# An antibody Fv against a Chitinophaga response regulator

The target is a response regulator transcription factor from Chitinophaga, possibly just one domain of it. Its site centers on a stretch from Phe95 to Ile104 that includes the acidic Glu98, Glu100 and Glu101. A hydrophobic patch around Leu82 and Phe86 lies on one side, and Arg71, Pro75, Asp47 and the helix ending near Leu119 lie on the other.

Target sequence: MKRILVIEDDLLMIHVVELIIQKEGHHADLAYNGKEAAMLLGTYDYDLVIADLKLPFPYLDDLSAQLRNQRARRPMPVILVLPAYFVMDSISSWFGMEAEEIIIRPFSPVELTSKIQALLN

Starting heavy and light variable domains: VH: EVQLVQSGAEVKKPGASVKVSCKASGYPFFLYYMHWVRQAPGQGLEWMGRILAIDGKTNYAQKFQGRVTMTRDTSISTAYMELSRLRSDDTAVYYCARSRLFYWGQGTLVTVSS VL: QSVLTQPPSVSEAPRQRVTISCSGSSSDMDGKSIHWYQQLPGKAPKLLIYYGDRRRAGVSDRFSGSKSGTSASLAISGLQSEDEADYYCAALDDIRGTVVFGGGTKLTVL

The predicted pose of the binder on its target:
């Protein structure tokens, strides 16, 4: 059993992702915004982070910096979830971190499941 | 299935340049970094740099700064590495590898000889 | 440019266990993602272990990794002749976006 942080502000989507994680036999902590994500990252060590990048700037910059610092202390893979359309300048700090996998919305449960399996075994 | 297919072997003279290609398939090419790593005969692996496909931003190892140029063409999902002012000690197999070096190309032998 | 320290060669009998070490300065190792690669003769490197101890999908459970401080280890149990290869560690710097490889270790199965 692994511990996964899900950062997503859409109430339906976050629980769909939680169900996918639970079906794979893992534990999900849910953060609905950057402030909750920062608190959870400061409290627990995670084996995987799934971060939806539609959150408002500058929360994305603060969160990317904190996540980068967490990876430097205890490495873990990151899956980025991107909207179909995005402005590069608004998320450029996240590409500096070199995520392991990236998913563009919309995505299927099968696609997310396969990326989780590839990263967590 | 992620695949990275590199261009064929090259023979060059000292002072020339070489441009190696790496064609990607099986993933959204524009979202990922491509790394370049070389290996001289009988030697270890040596990181040369990386390029982010979407914006072309690069990070080069200090040893290659000024001689290496990494580019890409997102319309054909292909990354390129060009090394200029070649010397005999640049003889090596050159590899491309996707983000976090999880997937590797087959390698391209570049021989520099007079 | 730094290079992580690995023994140049190791050897062991079939069905035995071997470990390959990887070490460096704190600046080369602290806070870095440590990966291990197998390179068969004439082939591209193949990722075995990432983040110190995570086995890539499809890699035999005979391979395991660990990291402590400025040192990391790859262990191979139940040695087989097809394990004869060169093995490399790599340290990935998430902040600078750089990679440092070890010098490589040639494994011989006697």

Residues are numbered sequentially along each chain, without an antibody numbering scheme. Every structure and outcome here is computed, and no affinity has been measured. Each round is compared with the parent sequence, the best design up to that point.

## The acidic stretch and its flanks

The first round changes heavy arginine 100 to tyrosine, and predicted affinity decreases sharply. In the parent, this CDR-H3 arginine forms a salt bridge with target Glu100 and a backbone hydrogen bond to Glu98, though it lies near the like-charged target Arg71. The variant cannot be placed reliably, but a neutral ring plausibly suits these carboxylates less than a flexible cation does.

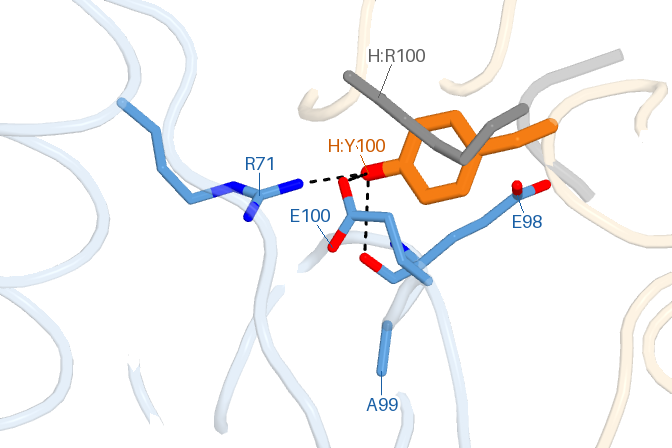
Heavy arginine 100 to tyrosine, with the old side chain in gray, the new one in orange, and target Arg71, Glu98 and Glu100 in blue. The close-ups each come from a single predicted structure, whose polar contacts are dashed; the text counts only contacts that most of the models share.

Next, light arginine 54 goes to lysine and light arginine 56 to glutamine. The pair is computed to be strongly unfavorable. In CDR-L2, Arg54 binds both the carboxylate and the backbone of target Asp47 and rests on Pro77, while Arg56 only grazes target Asn121. Lysine keeps the charge but offers fewer hydrogen-bond donors, which may matter, although no dependable structure emerges and either mutation could be responsible.

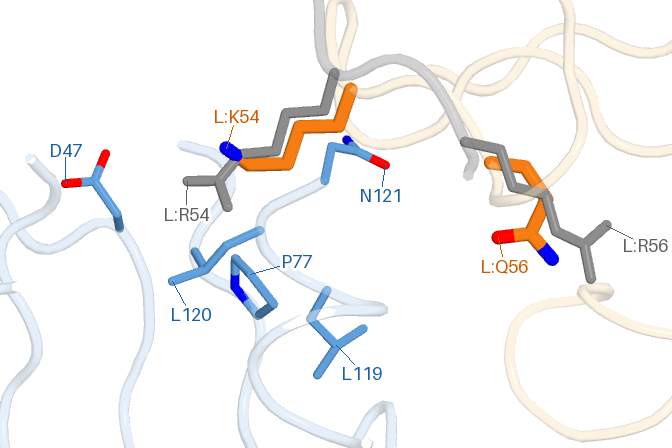
Light arginine 54 to lysine and arginine 56 to glutamine, with target Asp47, Pro77 and Asn121.

Changing heavy tyrosine 33 to histidine along with light aspartate 53 to arginine leaves predicted affinity about the same. In CDR-H1, the histidine gives up tyrosine's contacts with target Phe95, including a hydrogen bond to its backbone, and hydrogen-bonds to Glu98 instead. Light Arg53 reaches target Pro75, where the aspartate had no steady partner. Gains and losses may cancel, and the parent stays.

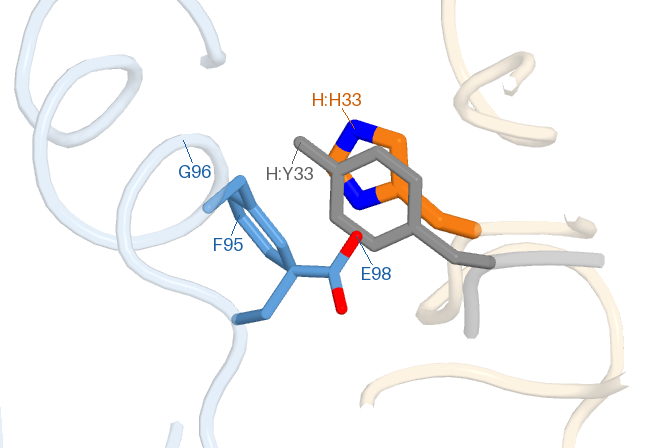
Heavy tyrosine 33 to histidine, with target Phe95, Gly96 and Glu98.

With heavy tyrosine 33 to serine and heavy phenylalanine 102 to methionine, the Fv is much less likely to bind, by the model. The parent's rings lie against target Phe95 and Glu98, and against Glu100, respectively. Serine is probably too short to span that gap, and methionine lacks a flat face, but the variant's position is uncertain and the two effects cannot be separated.

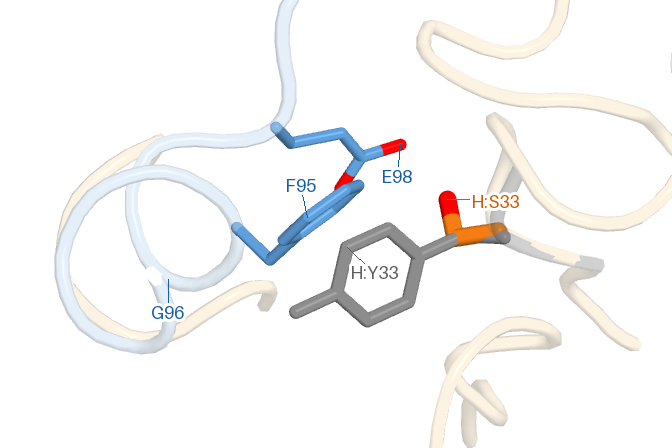
Heavy tyrosine 33 to serine, laid onto the parent's pose, with target Phe95 and Glu98.

## The hydrophobic patch and the helix end

Heavy leucine 31 to arginine, combined with light arginine 55 to glutamate, brings a large decrease in predicted affinity. Leu31 sits among target Leu82, Phe86, Ile102 and Ile104, a costly place to bury a charge. Light Arg55 bonds to target Asn121 through its backbone, which glutamate could also do. That makes the heavy mutation the likelier cause, though the variant yields no trustworthy complex to check.

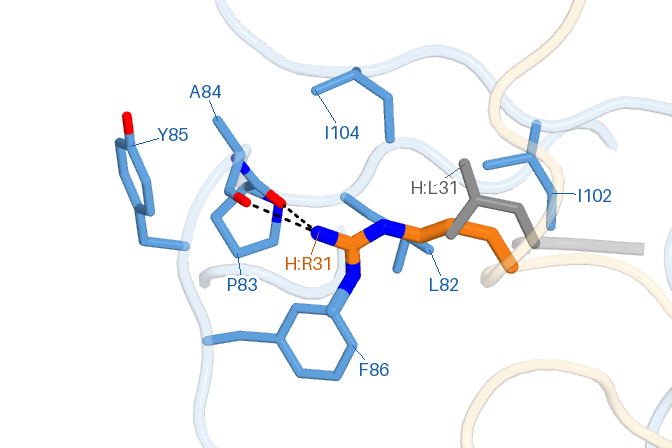
Heavy leucine 31 to arginine, with target Leu82, Phe86, Ile102 and Ile104.

## CDR-H3 and the neighboring loops

Heavy serine 99 to histidine is computed to be highly unfavorable. The small serine fits against target Glu98, and the histidine variant finds no settled orientation. An imidazole may simply be too bulky for this part of CDR-H3.

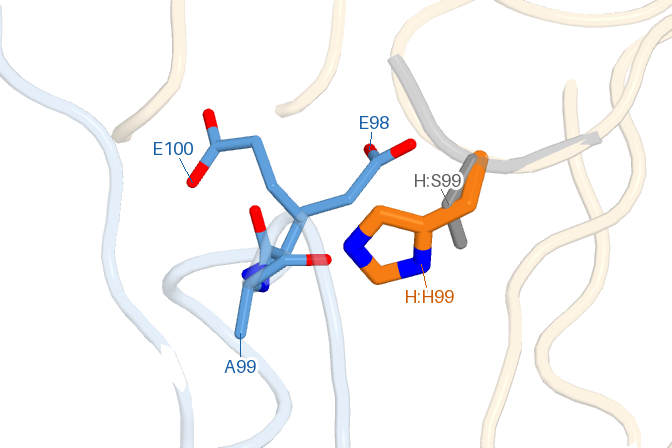
Heavy serine 99 to histidine, laid onto the parent's pose, with target Glu98, Ala99 and Glu100.

The next round pairs heavy tyrosine 32 to phenylalanine with heavy arginine 100 to phenylalanine, and predicted affinity decreases steeply. Tyr32 hydrogen-bonds to target Glu101 and the backbone of Ile102, and phenylalanine lacks its hydroxyl. Position 100 again loses its charge beside target Glu100. Either loss could account for a variant that the model cannot position with confidence.

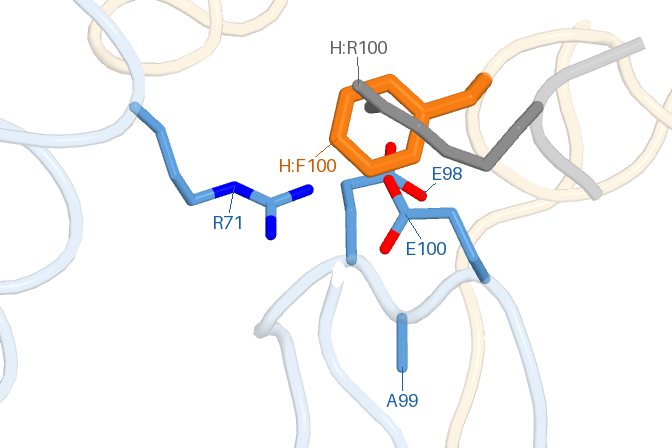
Heavy arginine 100 to phenylalanine, with target Arg71, Glu98 and Glu100.

Light glycine 31 to tyrosine makes the Fv less likely to bind, by the model, though the drop is more moderate. This CDR-L1 glycine only brushes target Arg71 and Ala72, and the variant's placement is unclear. So little contact explains little, but a ring might crowd the target helix or distort the loop.

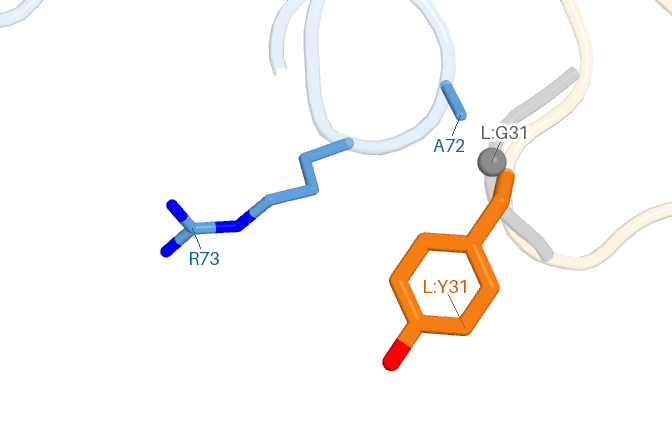
Light glycine 31 to tyrosine, with target Ala72 and Arg73.

Mutating heavy arginine 98 to isoleucine is computed to be very unfavorable. The arginine forms a salt bridge with target Glu101, which a short hydrocarbon cannot replace. No reliable complex is obtained, and the lost ion pair is the natural suspect.

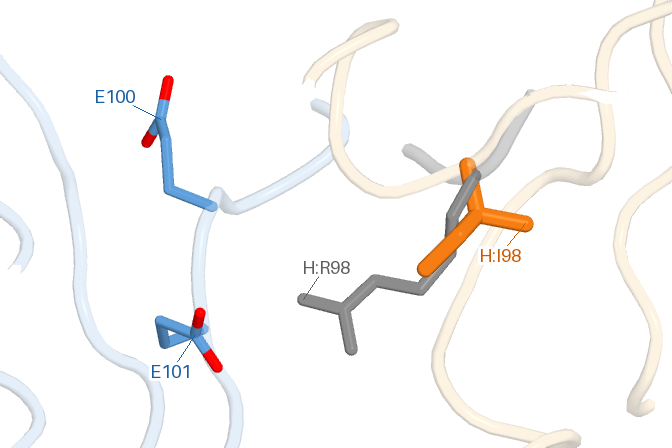
Heavy arginine 98 to isoleucine, laid onto the parent's pose, with target Glu100 and Glu101.

When heavy serine 99 goes to threonine and heavy arginine 100 to lysine, predicted affinity increases. Thr99 still lies against target Glu98. Lys100 keeps the backbone hydrogen bond to Glu98 and contact with both glutamates, although the salt bridge to Glu100 is absent here. Heavy Tyr32 also settles against target Glu101. A slightly snugger fit that keeps the positive charge may explain the gain, but neither mutation can be credited alone. Both enter the parent sequence.

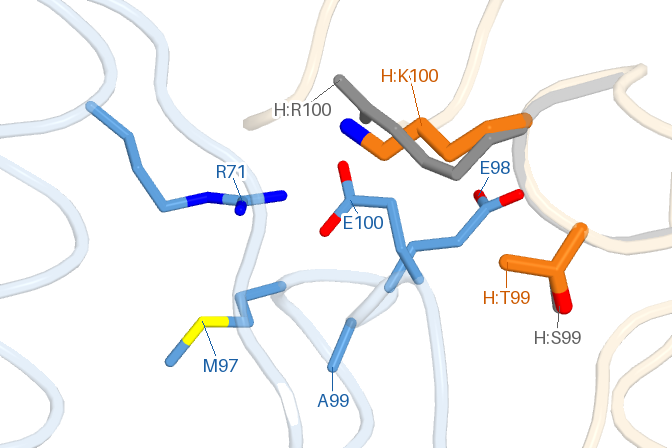
Heavy serine 99 to threonine and arginine 100 to lysine, with target Arg71, Glu98 and Glu100.

Heavy tyrosine 33 to tryptophan is computed to be roughly neutral. Like the tyrosine, the indole hydrogen-bonds to the backbone of target Phe95 and lies against Glu98. Together with the histidine variant, this suggests that various rings bearing a hydrogen-bond donor can serve. The tyrosine is retained.

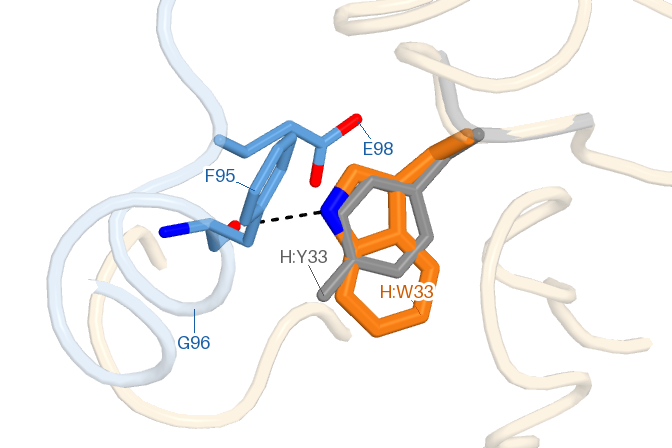
Heavy tyrosine 33 to tryptophan, with target Phe95, Gly96 and Glu98.

After heavy lysine 100 to tyrosine, the Fv is far less likely to bind, by the model. The lysine runs along target Glu98 and Glu100, whereas the tyrosine variant again has no well-defined position. Across all the residues tried here, the acidic surface appears to prefer a slender cation to an aromatic ring.

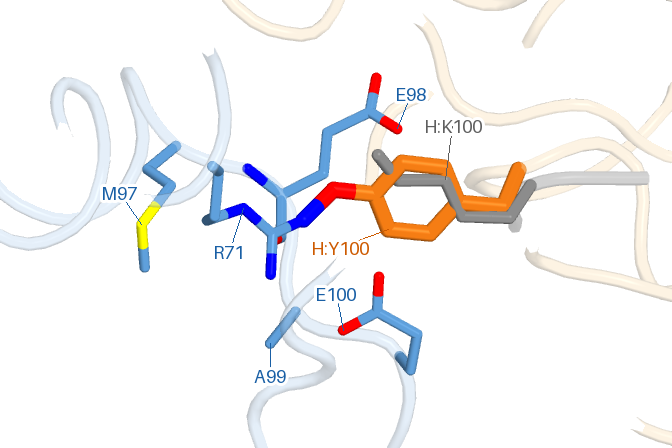
Heavy lysine 100 to tyrosine, with target Arg71, Glu98 and Glu100.

Heavy histidine 35 to methionine, together with light arginine 56 to tyrosine, decreases predicted affinity greatly. His35 hydrogen-bonds to target Glu98, a role methionine cannot fill, while Arg56 only skims target Asn121. The lost hydrogen bond is a plausible cause, but the complex is unresolved, and Arg56 was also replaced in an earlier unfavorable pair.

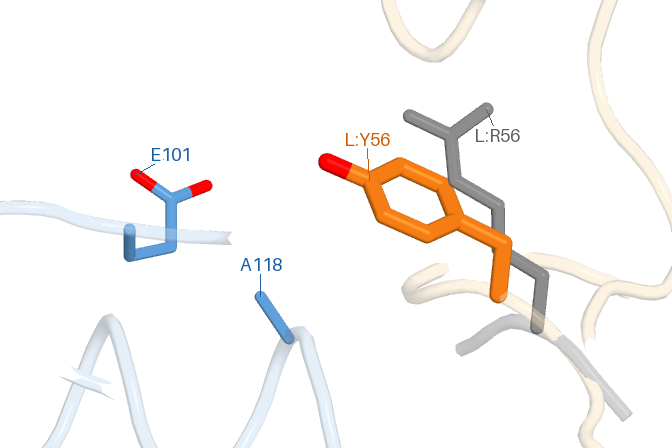
Light arginine 56 to tyrosine, with target Glu101 and Ala118.

## The light chain from Arg71 to Leu119

Light serine 33 to glycine is computed to be favorable. Both residues make only glancing contact with target Pro75, so the contacts do not explain the gain. Glycine may give CDR-L1 or its neighbors more room. It is carried into the parent sequence.

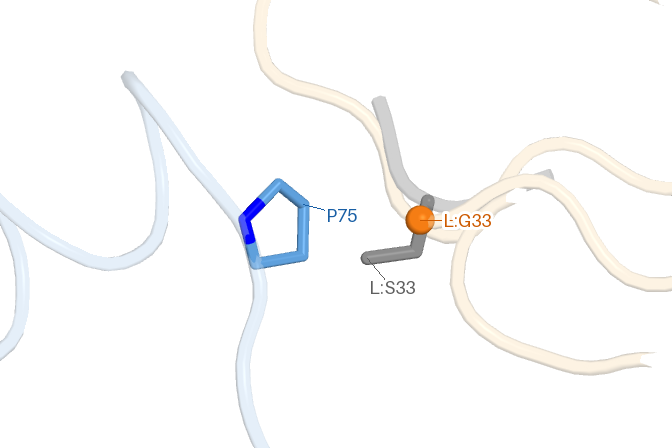
Light serine 33 to glycine, with target Pro75.

With light tyrosine 51 to phenylalanine, predicted affinity decreases substantially. The CDR-L2 ring still lies against target Pro75, Pro77 and Glu100, but loses its hydrogen bond to Glu100 and its contact with Met76. Heavy Thr99 also slips off Glu100, and added contacts from heavy Phe30 and Leu31 at the hydrophobic patch do not compensate. Since only a hydroxyl is removed, its bond to the carboxylate seems important.

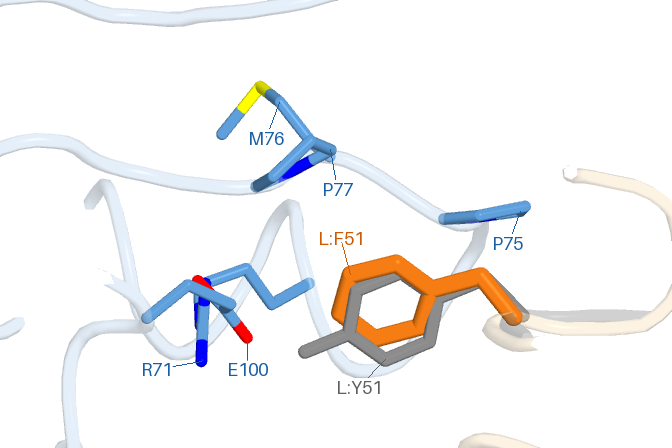
Light tyrosine 51 to phenylalanine, with target Pro75, Met76, Pro77 and Glu100.

Light aspartate 94 to tryptophan leaves the Fv much less likely to bind, by the model. The CDR-L3 aspartate forms a salt bridge with target Arg71, whereas the indole merely rests against Arg71 and Pro75. Charge pairing appears to be worth more than extra surface here, perhaps because Arg71 also lies close to heavy Lys100.

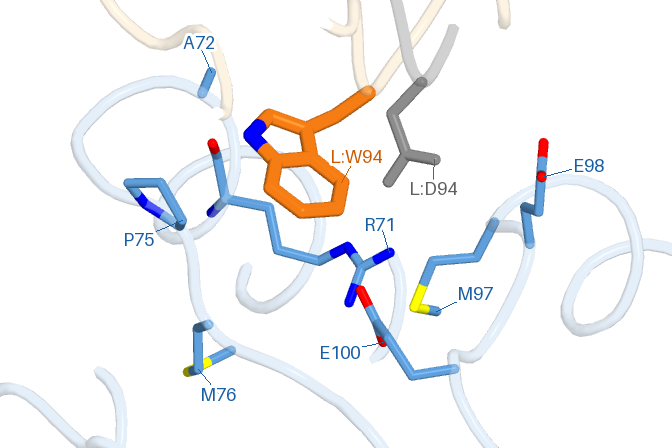
Light aspartate 94 to tryptophan, with target Arg71, Ala72 and Pro75.

Light tyrosine 50 to isoleucine increases predicted affinity. This framework position loses its hydrogen bond to the backbone of target Leu119 but keeps its hydrophobic contact with that residue. Elsewhere, heavy Lys100 gains a salt bridge with target Glu100, and heavy Leu31 engages Leu82 and Phe86. The smaller side chain may let the whole Fv seat better, and it is kept.

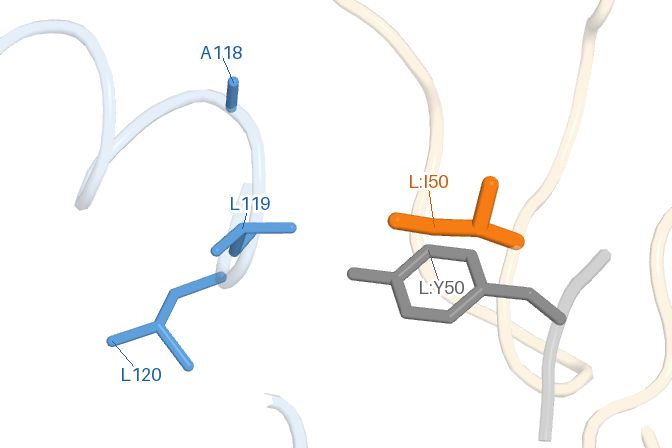
Light tyrosine 50 to isoleucine, with target Ala118, Leu119 and Leu120.

## What the target wants from a binder

The best design carries heavy Thr99 and Lys100 with light Gly33 and Ile50. Its modelled interface is confident, and its predicted affinity is far above that of the starting Fv.

Final sequence: VH: EVQLVQSGAEVKKPGASVKVSCKASGYPFFLYYMHWVRQAPGQGLEWMGRILAIDGKTNYAQKFQGRVTMTRDTSISTAYMELSRLRSDDTAVYYCARTKLFYWGQGTLVTVSS VL: QSVLTQPPSVSEAPRQRVTISCSGSSSDMDGKGIHWYQQLPGKAPKLLIIYGDRRRAGVSDRFSGSKSGTSASLAISGLQSEDEADYYCAALDDIRGTVVFGGGTKLTVL

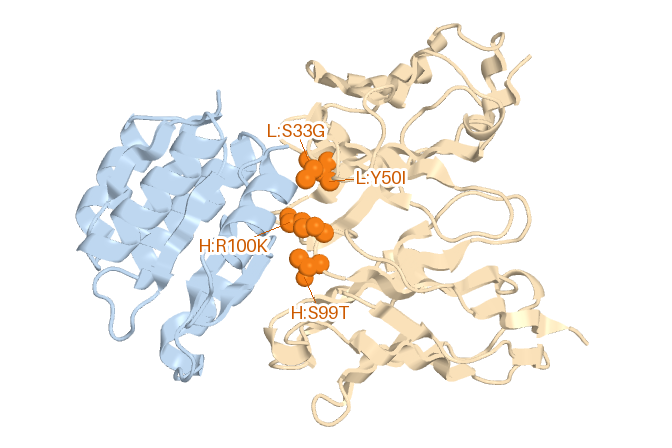
The final complex, with the target in pale blue, the binder in pale orange, and side chains that differ from the start as orange spheres.

The predictions favor charged and hydrogen-bonding partners for the target's glutamates. Heavy Arg98 pairs with Glu101, while heavy Lys100 and the hydroxyl of light Tyr51 serve Glu100. Light Asp94 supplies the opposite charge for target Arg71. Heavy Arg50 and His35 at target Glu98, heavy Tyr32 at Glu101 and light Arg54 at Asp47 follow the same pattern, though none was mutated alone.

The modelled complex also suggests a hydrophobic heavy 31 for the target patch around Leu82 and Phe86, and a ring with a hydrogen-bond donor at heavy 33. Compact residues are favored at heavy 99 and light 31 and 33, and isoleucine is preferred to tyrosine at light 50. The changes to avoid, by these predictions, are aromatic rings at heavy 100, added bulk at heavy 99 or light 31, and nonpolar replacements for side chains that pair with the target's charges.